User: RecX, a regulatory protein from the Microgenomates group, offers a binder an awkward surface: helices crowded with arginine and lysine, with greasy and aromatic patches set between them. Charge alone would leave those patches unfilled, and grease alone would strand the charges. Here are the two chains.
Target, RecX: MPLPKQSDLTKEEQKEALESTAIRYLSYRPRFKSEVINHLGKKAKEISIGDPFTLINQIVISLENSGFINDPKLLESYIHSRLWEKVKGPYWIKARLLHLGLVKSEIENALRQFAGRSDQLEVLAKYLNRKSYVGFVDLKTKAKIFRRLIGRGFSADLVAEAFDQSRSGE
Starting minibinder: DFEEAFKNFDEDEFDKRADAILDLISLEEIEEFFGGDEEIMDSGYQYYLALAALAMVEAEEQGMSEEESAKIGAKKFREFAKSVQQ

This is the structural model for those sequences.
């Protein structure tokens, strides 16, 4: 049996290659720690680093200590932009963050802090007003908007309350 | 895996396809699927919508109209939603 292939790079060259890769990756936009780990794993495989895990972890810790990776800060901005700028609800946001490799409890804690019920209702009130769905709305149009907001990741209870509040604001 | 299907759409394209699918789902069905069942909401109906959107794309690639492709997507979404309630 042939031995597993080994990288031709020295340990120092391997580290520099992964560090350069991480810096380029972070230069385009902020990234979650899990995204950086995954990206470096792909690079390590590409250049045949046999057991990259310790090296990747050392690099990631260094990037965290210097502030280039800052998951708490990025979570806040991610949730804020999706909720307020894109009108995405917590279920939509949670699904994407889980896909990016964040832990469920971490996501739920951030959603409680940055996408609470009152914030969601305010976002939906502005959304309904922009779409001219405040006040008079026929039942078919209301049902269509309801379906849209479910698809955007808002709970049925939350959407129903948003409609009730828009009627009261007449 | 549900998560693999999910990553194939940008946010705007996902929304357009989710809209087309959910337009074919009645409010009574939505209440049946989502009314009080935290497991469906928490386990990621967003992933079921992504899988249904993939079925729409596959149908369109086979030459089906947008209307027929949306019916395929809605059928798939109903199947997933009912399977979770089991």
């Amino acid at each position: 049996m042939p031995l597993p292939k080994q990288s031709d790079l020295t340990k120092e060259e391997q580290k520099e290659a992964l560090e350069s890769t991480a810096i380029r990756y972070l230069s385009y936009r902020p990234r979650f720690k899990s995204e950086v780990i995954n990206h470096l794993g792909k690079k390590a495989k590409e250049i045949s680093i046999g057991d990259p895990f310790t090296l990747i972890n050392q690099i990631v810790i260094s990037l965290e200590n210097s502030g280039f990776i800052n998951d708490p800060k990025l979570l806040e901005s991610y949730i804020h932009s999706r909720l307020w700028e894109k009108v995405k609800g917590p279920y939509w946001i949670k699904a994407r963050l889980l896909h990016l490799g964040l832990v469920k409890s971490e996501i739920e804690n951030a959603l409680r802090q940055f996408a609470g019920r009152s914030d969601q209702l305010e976002v939906l009130a502005k959304y309904l007003n922009r779409k001219s769905y405040v006040g008079f709305v026929d039942l078919k149009t209301k049902a269509k908007i309801f379906r849209r907001l479910i698809g955007r990741g808002f709970s049925a209870d939350l959407v129903a309350e948003a409609f009730d509040q828009s009627r009261s604001g007449e | 895996d549900f998560e693999e299907a999910f990553k194939n759409f940008d946010e705007d394209e996902f929304d357009k396809r989710a809209d087309a699918i959910l337009d074919l789902i009645s409010l009574e069905e939505i209440e049946e699927f989502f009314g009080g069942d935290e497991e469906i909401m928490d386990s990621g109906y967003q992933y079921y919508l992504a899988l249904a959107a993939l079925a729409m794309v596959e149908a369109e690639e086979q030459g089906m109209s947008e209307e027929e492709s949306a019916k395929i997507g809605a059928k798939k979404f109903r199947e997933f939603a009912k399977s979770v309630q089991q």
How does the starting design deal with that surface?

Expert: It splits the work between its helices. On helix 2, binder Glu11, Asp15, Asp19 and Asp23 face target Arg82, Lys88, Arg148 and Arg152. On helices 3 and 4, binder Leu27, Ile30, Phe34 and Tyr45 cover target Ala143, Phe146, Ile150 and Tyr91. Everything here, poses and outcomes alike, is computed from models of the two proteins together; nothing has been measured. The starting design is the first incumbent, and a mutant replaces it only by scoring above it.

User: Take the mutant with F14L on helix 2 and M41Y on helix 4. How does it fare?

Expert: It scores far below the incumbent, which stays. Phe14 packs against target Arg96, and Leu14 has no lasting contact. Tyr41 still meets target Tyr91, swaps Ser155 for Gly153, and gains a hydrogen bond to the backbone of Ile150. However, the whole binder shifts, and Phe6, Glu11 and Asp15 each lose some packing. Perhaps the bulkier ring at 41 fits only if the binder moves, though the pairing leaves that open.

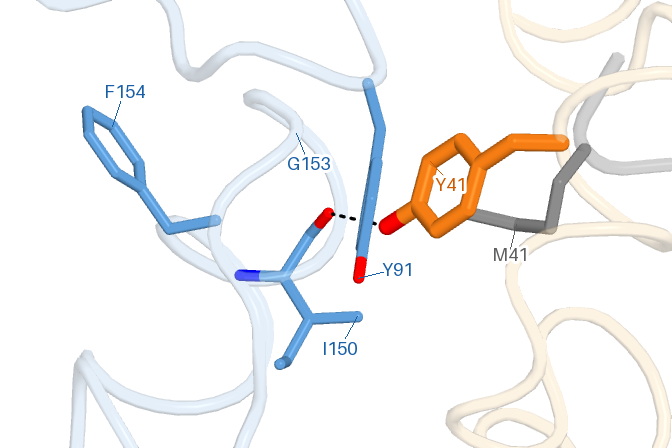
M41Y with the old side chain in gray, the new one in orange and target Tyr91, Ile150, Gly153 and Phe154 in blue, the old binder laid onto the new pose. Each close-up shows one of several predicted models, with close polar atoms joined by dashes; the text counts only contacts that most of the models share.

User: What about F14Y, L27F and Y47F together, on helices 2, 3 and 4?

Expert: This mutant scores far below the incumbent, and the model settles on no dependable pose, so its new contacts can't be read. What is at stake is clearer: Phe14 on target Arg96, Leu27 on target Ala143, and Tyr47, which packs on target Ala95 and hydrogen-bonds to its backbone. One possible reason is that phenylalanine at 27 is too large for the space leucine fills.

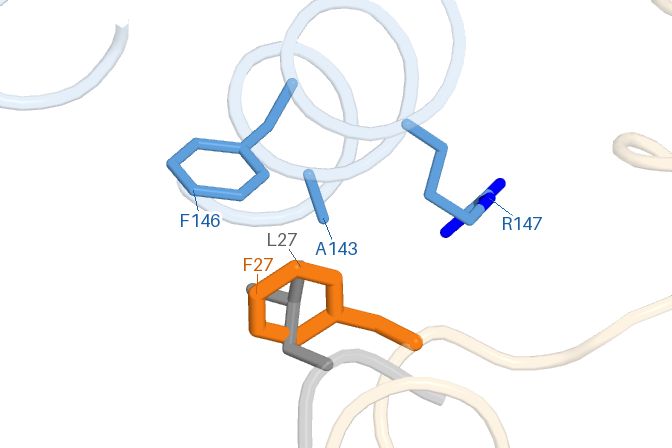
L27F, drawn with target Ala143, Phe146 and Arg147.

User: Suppose F14Y is paired instead with Y45F on helix 4.

Expert: That mutant scores level with the incumbent, so nothing is carried forward. Tyr14 only grazes target Trp92. Phe45 gives up the tyrosine's hydrogen bond to the backbone of target Ile150 and its packing on Tyr91, but still packs on Ile150 and adds Gly151. Keeping an aromatic ring on Ile150 may make up for the missing hydroxyl. The result also suggests that F14Y isn't ruinous by itself.

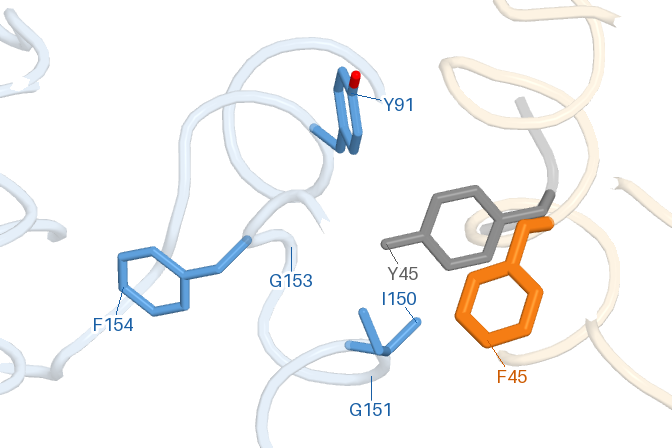
Y45F, drawn with target Tyr91, Ile150, Gly151, Gly153 and Phe154.

User: And D19K on helix 2 with Q46F on helix 4?

Expert: It scores far below the incumbent, again without a trustworthy pose. Asp19 forms salt bridges with target Arg148 and Arg152. Gln46 packs on target Trp92 and Ala95 while its side chain hydrogen-bonds to Arg96 and to the backbone of Gly151. Lysine at 19 probably repels the two arginines, and phenylalanine at 46 can't make those hydrogen bonds; the mutant doesn't separate the two effects.

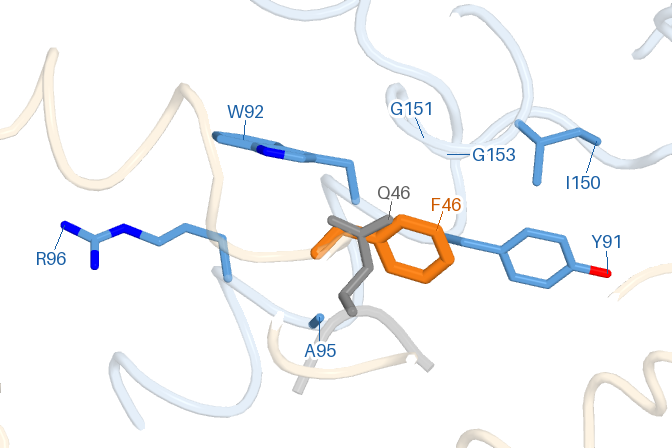
Q46F, drawn with target Tyr91, Trp92, Ala95, Arg96, Ile150, Gly151 and Gly153.

User: Next, E3Q on helix 1, L24S on helix 2 and D42N on helix 4.

Expert: This one scores above the incumbent and takes its place, so all three mutations are carried forward. Glu3 only skims target His99, whereas Gln3 packs on it and forms a backbone hydrogen bond to it. Position 24 has no firm contact before or after. Asp42 gives up salt bridges with target Lys94 and Lys104, but also sheds its like charge near Glu108. Easing that repulsion may help, though no single mutation can claim the gain.

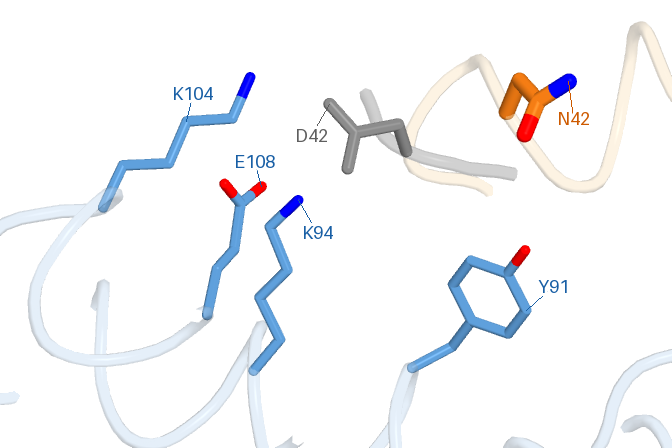
D42N, drawn with target Tyr91, Lys94, Lys104 and Glu108.

User: On that new incumbent, what do E11F and D19F do, both on helix 2?

Expert: They score far below it, and no pose can be relied on. Glu11 makes a salt bridge with target Arg82 and packs on Trp92, while Asp19 pairs with target Arg148 and Arg152. Both mutations exchange a negative charge for a neutral, greasy ring, which probably leaves those arginines without partners.

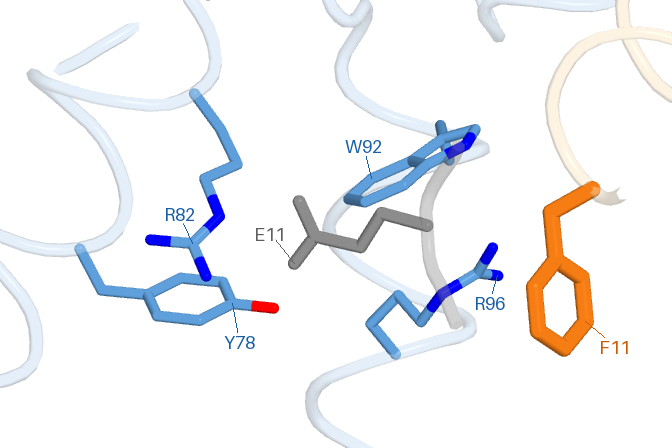
E11F laid onto the earlier design's pose, with target Tyr78, Arg82, Trp92 and Arg96.

User: Now M41W with Q46V, both on helix 4.

Expert: The mutant scores far below the incumbent. Met41 packs on target Tyr91 and Ser155, but Trp41 finds no steady partner. Val46 keeps the packing on target Trp92 and Ala95 yet loses the hydrogen bond to the backbone of Gly151, as its side chain is nonpolar. Elsewhere, Phe14 comes off target Arg96. The loss of that hydrogen bond is a likely contributor, with the tryptophan equally under suspicion.

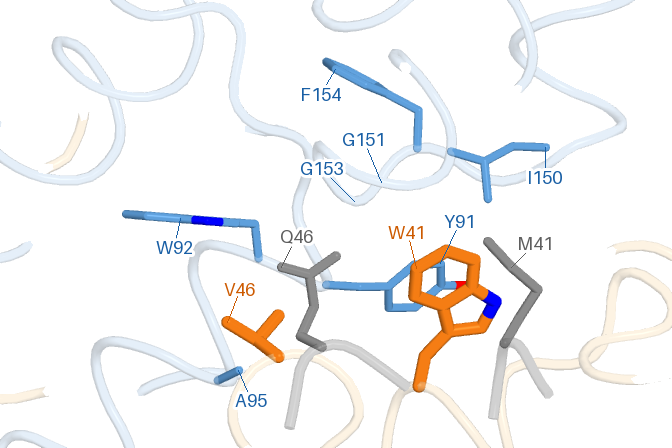
Q46V and M41W, drawn with target Tyr91, Trp92, Ala95, Ile150, Gly151, Gly153 and Phe154.

User: What of E38H, in the loop before helix 4, and S43E, on helix 4 itself?

Expert: Together they score above the incumbent, and both are carried forward. Glu38 sits near target Asp157, a like charge that His38 removes without making a firm contact of its own. Ser43 touches nothing steadily, while Glu43 forms a salt bridge with target Lys94, despite lying near Glu108. Better charge matching is the plausible reason, even though Met41 loses its packing on target Tyr91 and Ser155. The two contributions can't be separated.

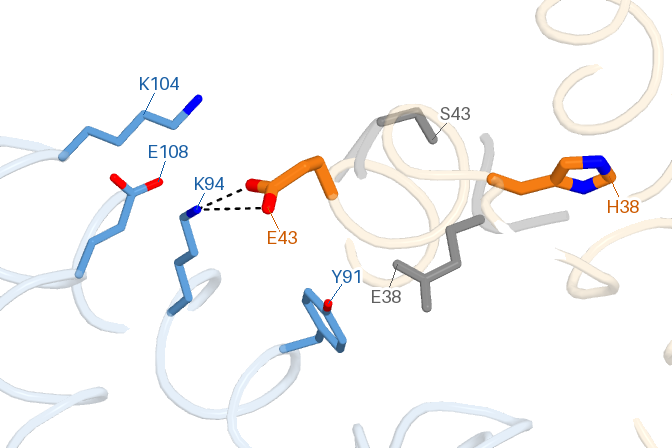
S43E and E38H, drawn with target Tyr91, Lys94, Lys104 and Glu108, the old binder laid onto the new pose.

User: Then F14R and D15A on helix 2, along with E43R on helix 4?

Expert: That scores far below the incumbent, and the modelled pose is too uncertain to interpret. Asp15 has salt bridges with target Lys88 and Arg152 plus a hydrogen bond to Trp92; Glu43 has its salt bridge with target Lys94. The mutant removes both acids and adds two arginines to face an already basic surface, so charge repulsion is the likely trouble.

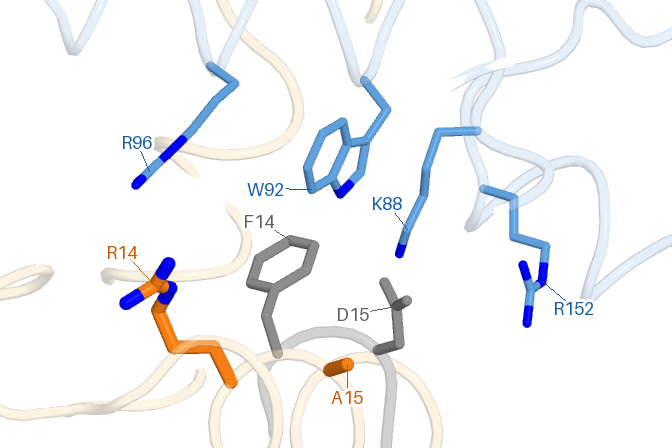
D15A and F14R, drawn with target Lys88, Trp92, Arg96 and Arg152.

User: How about F14I on helix 2 with I30L and F34S on helix 3?

Expert: It scores far below the incumbent. Ile14 hardly reaches target Arg96. Leu30 stays on target Arg147 but loses Phe146, and Ser34 loses the packing on Ile150 altogether. Serine is small and polar, so it probably can't replace a phenylalanine against greasy Ile150, but the other two mutations may share the blame.

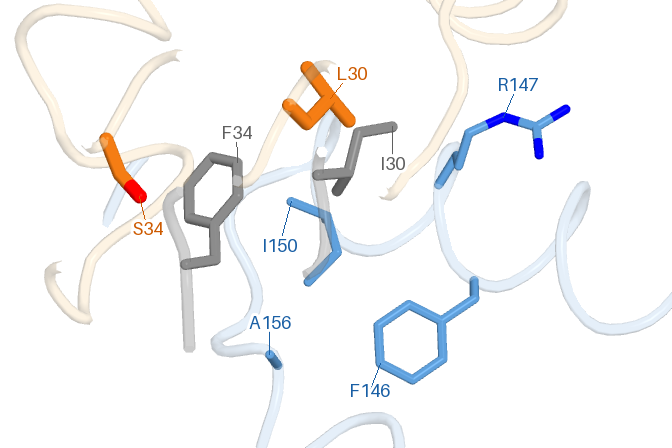
I30L and F34S, drawn with target Phe146, Arg147, Ile150 and Ala156.

User: Does F34Y on helix 3, with A52G near the end of helix 4, do any differently?

Expert: It scores below the incumbent, a plain loss rather than a large one. Tyr34 packs on target Ala156 instead of Ile150, and position 52 has no steady contact either way. Tyr47 also loses its hydrogen bond to the backbone of target Ala95. The added hydroxyl may suit the greasy spot by Ile150 poorly.

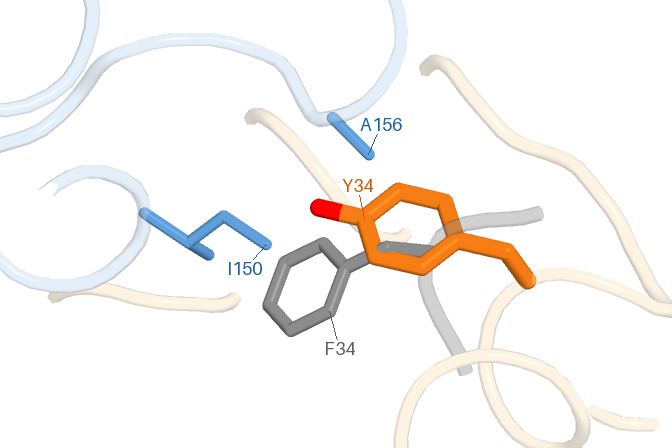
F34Y, drawn with target Ile150 and Ala156.

User: And F34Y with G36K, in the loop after helix 3?

Expert: This mutant too scores below the incumbent. Tyr34 now just brushes target Ile150, and neither Gly36 nor Lys36 has a firm contact. Tyr45 gains a hydrogen bond to the backbone of target Phe154, but Tyr47 again loses its own to Ala95. With F34Y common to both mutants, the weaker hold on Ile150 looks like the likelier cause, though not a proven one.

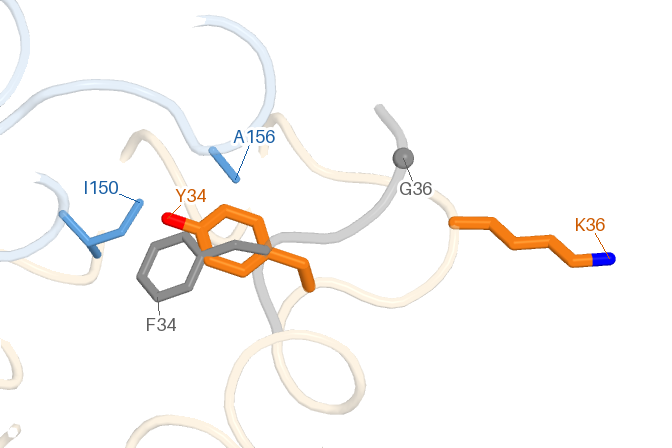
F34Y and G36K, drawn with target Ile150 and Ala156.

User: What happens with Q3E on helix 1 and A52L on helix 4?

Expert: The mutant scores far below the incumbent. Gln3 packs on target His99 and hydrogen-bonds to it through both backbone and side chain; Glu3 barely meets it. Tyr47 also loses its contacts with target Ala95. Position 52 touches nothing steadily in either form. Since the starting design carries Glu3 too, the lost His99 contacts don't fully explain so large a drop.

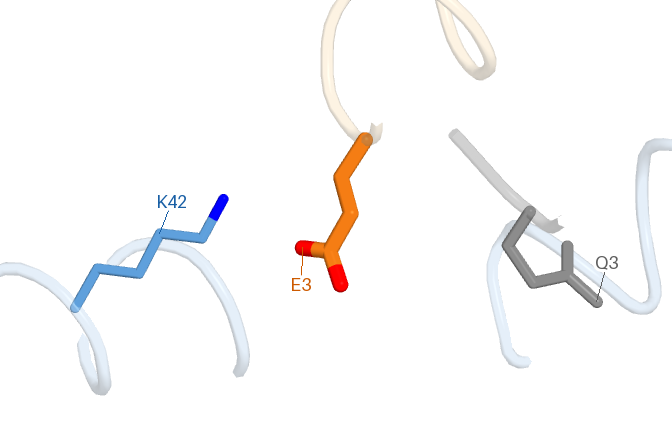
Q3E, drawn with target Lys42, the old binder laid onto the new pose.

User: And Q3E with K7L, also on helix 1, and L22E on helix 2?

Expert: It scores far below the incumbent, with no pose worth reading in detail. Besides Gln3's contacts with target His99, the change puts at risk Leu22, which packs on target Arg147 and hydrogen-bonds to it through its backbone. Lys7 contributes little more than a glancing touch on His99. A glutamate near Arg147 might look attractive on charge alone, so the contacts don't settle what goes wrong.

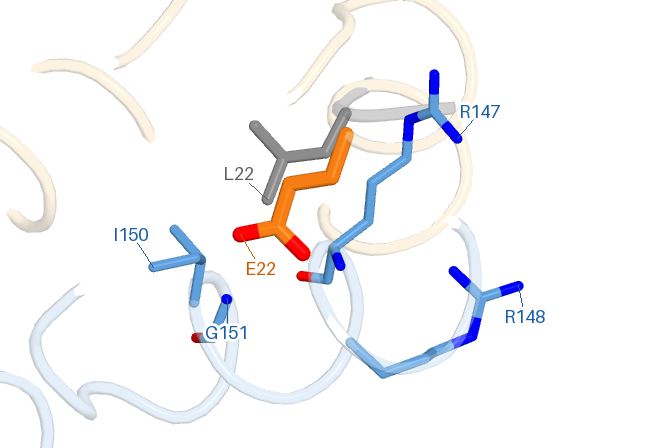
L22E laid onto the earlier design's pose, with target Arg147, Arg148, Ile150 and Gly151.

User: Consider E11K on helix 2 with Y47A on helix 4.

Expert: That pair scores far below the incumbent, and the pose is again unreliable. Glu11 holds target Arg82 by a salt bridge and packs on Trp92, while Tyr47 packs on target Ala95 and hydrogen-bonds to its backbone. Lysine at 11 would put like charges together at Arg82, a probable cause, though alanine also strips away the whole ring at 47.

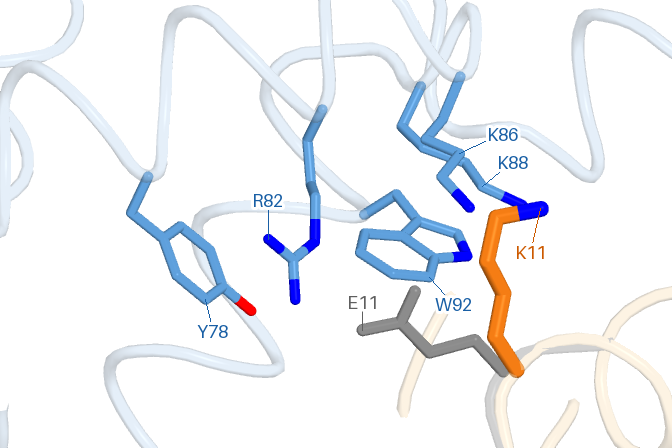
E11K laid onto the earlier design's pose, with target Tyr78, Arg82, Lys86, Lys88 and Trp92.

User: What about F6L on helix 1 with D15E and L22W on helix 2?

Expert: They score far below the incumbent, and the binder shifts on the target. Phe6 packs on target Ala95, Arg96 and His99; Leu6 keeps none of this. Glu15 retains the salt bridges with target Lys88 and Arg152. Trp22 keeps its backbone hydrogen bond to target Arg147 but packs on Arg148 and Gly151 instead. The smaller, non-aromatic side chain at 6 may be what loosens helix 1, but the bulky Trp22 could equally be at fault.

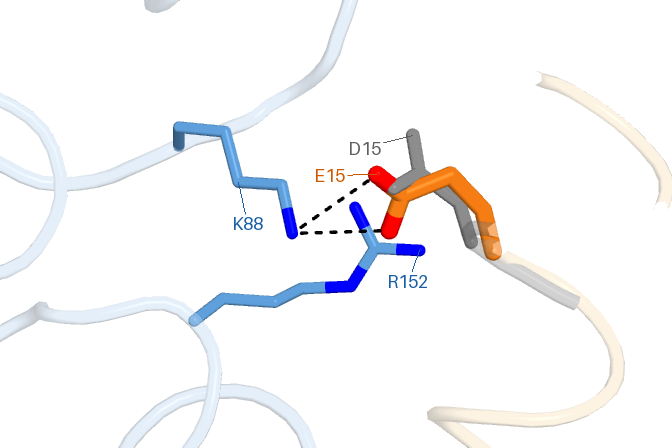
D15E, drawn with target Lys88 and Arg152, the old binder laid onto the new pose.

User: And E11K with S26K, in the loop after helix 2, and E43A on helix 4?

Expert: The mutant scores far below the incumbent, without a dependable pose. Glu11's salt bridge with target Arg82 and Glu43's with target Lys94 are the main contacts at stake; Ser26 only grazes target Arg147. Two new lysines and two lost acids make the binder much more positive against a basic surface, which likely explains the drop.

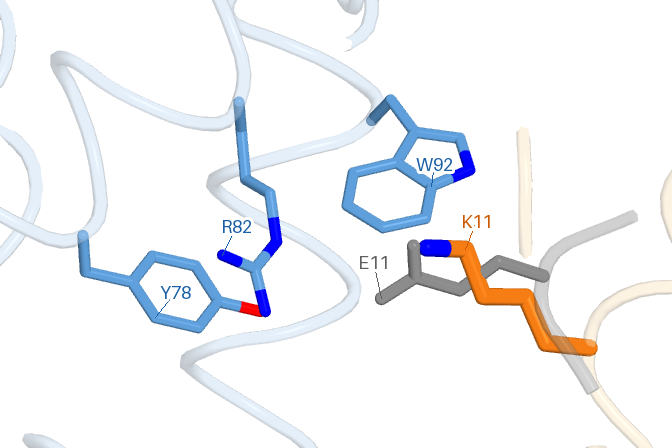
E11K, drawn with target Tyr78, Arg82 and Trp92.

User: Finally for helices 2 and 4, F14M with Y47H?

Expert: It scores level with the incumbent, which therefore stays. Met14 only lightly touches target Arg96. His47 loses the hydrogen bond to the backbone of target Ala95 but still packs on that residue. Keeping an aromatic ring there may be enough to hold the score.

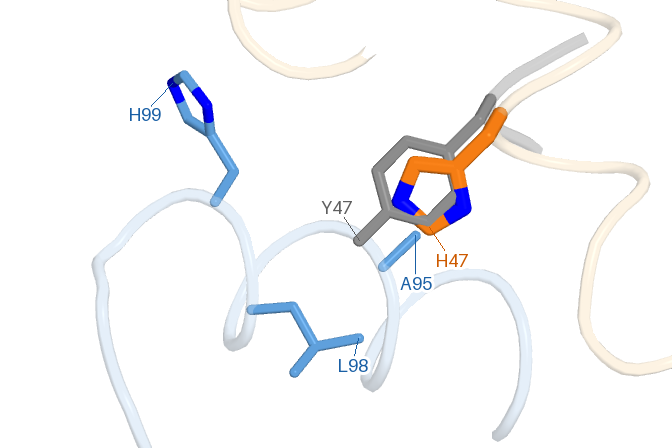
Y47H, drawn with target Ala95, Leu98 and His99.

User: Which design stands as the overall best, then?

Expert: The one carrying E3Q, L24S, D42N, E38H and S43E, which is predicted to score above the starting design with a confident interface.
Best design: DFQEAFKNFDEDEFDKRADAILDSISLEEIEEFFGGDHEIMNEGYQYYLALAALAMVEAEEQGMSEEESAKIGAKKFREFAKSVQQ

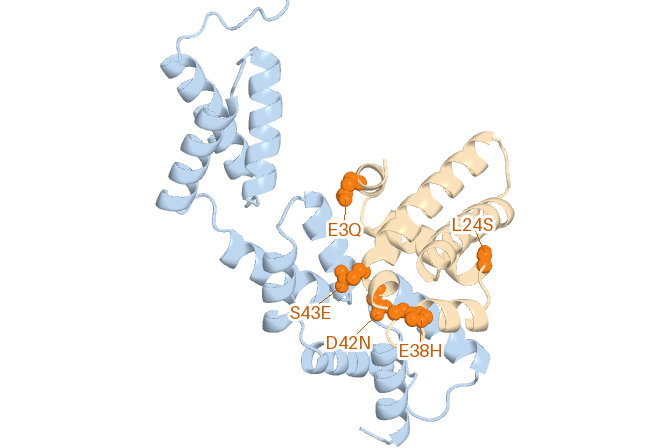
The whole final complex, with the target in pale blue, the binder in pale orange and the side chains that differ from the start as orange spheres.

User: So what does this target want from a binder?

Expert: The predictions favor acids along helix 2. Glu11, Asp15 and Asp19 answer target Arg82, Lys88, Arg148 and Arg152, and every mutant that neutralizes or reverses one of them scores far below, though always with other mutations alongside. D15E keeps its salt bridges, but its companions hide whether the extra length matters. On helix 4, Glu43 suits target Lys94, while Asn42 avoids an extra negative charge near Glu108.

Between the charges, the surface favors well-fitted grease. Phe34 belongs on target Ile150, where tyrosine scores below and serine, in company, far below. Leu27 and Ile30 cover target Ala143 and Phe146, and Phe6 reaches Ala95, Arg96 and His99; their replacements fare badly, but never in isolation. Position 45 needs an aromatic ring more clearly than a hydroxyl. Position 47 tolerates histidine, and position 14 accepts tyrosine or methionine in some pairings. Gln46 appears to earn its place by combining packing with hydrogen bonds, and Gln3 gives more contact with target His99 than glutamate does.

What to avoid, on these predictions, is added positive charge facing the arginines and lysines, large rings at position 41, and polar or undersized side chains over Ile150. The mutations mostly arrive together, so these are leanings to test one at a time, and whether any of these designs truly binds remains unknown.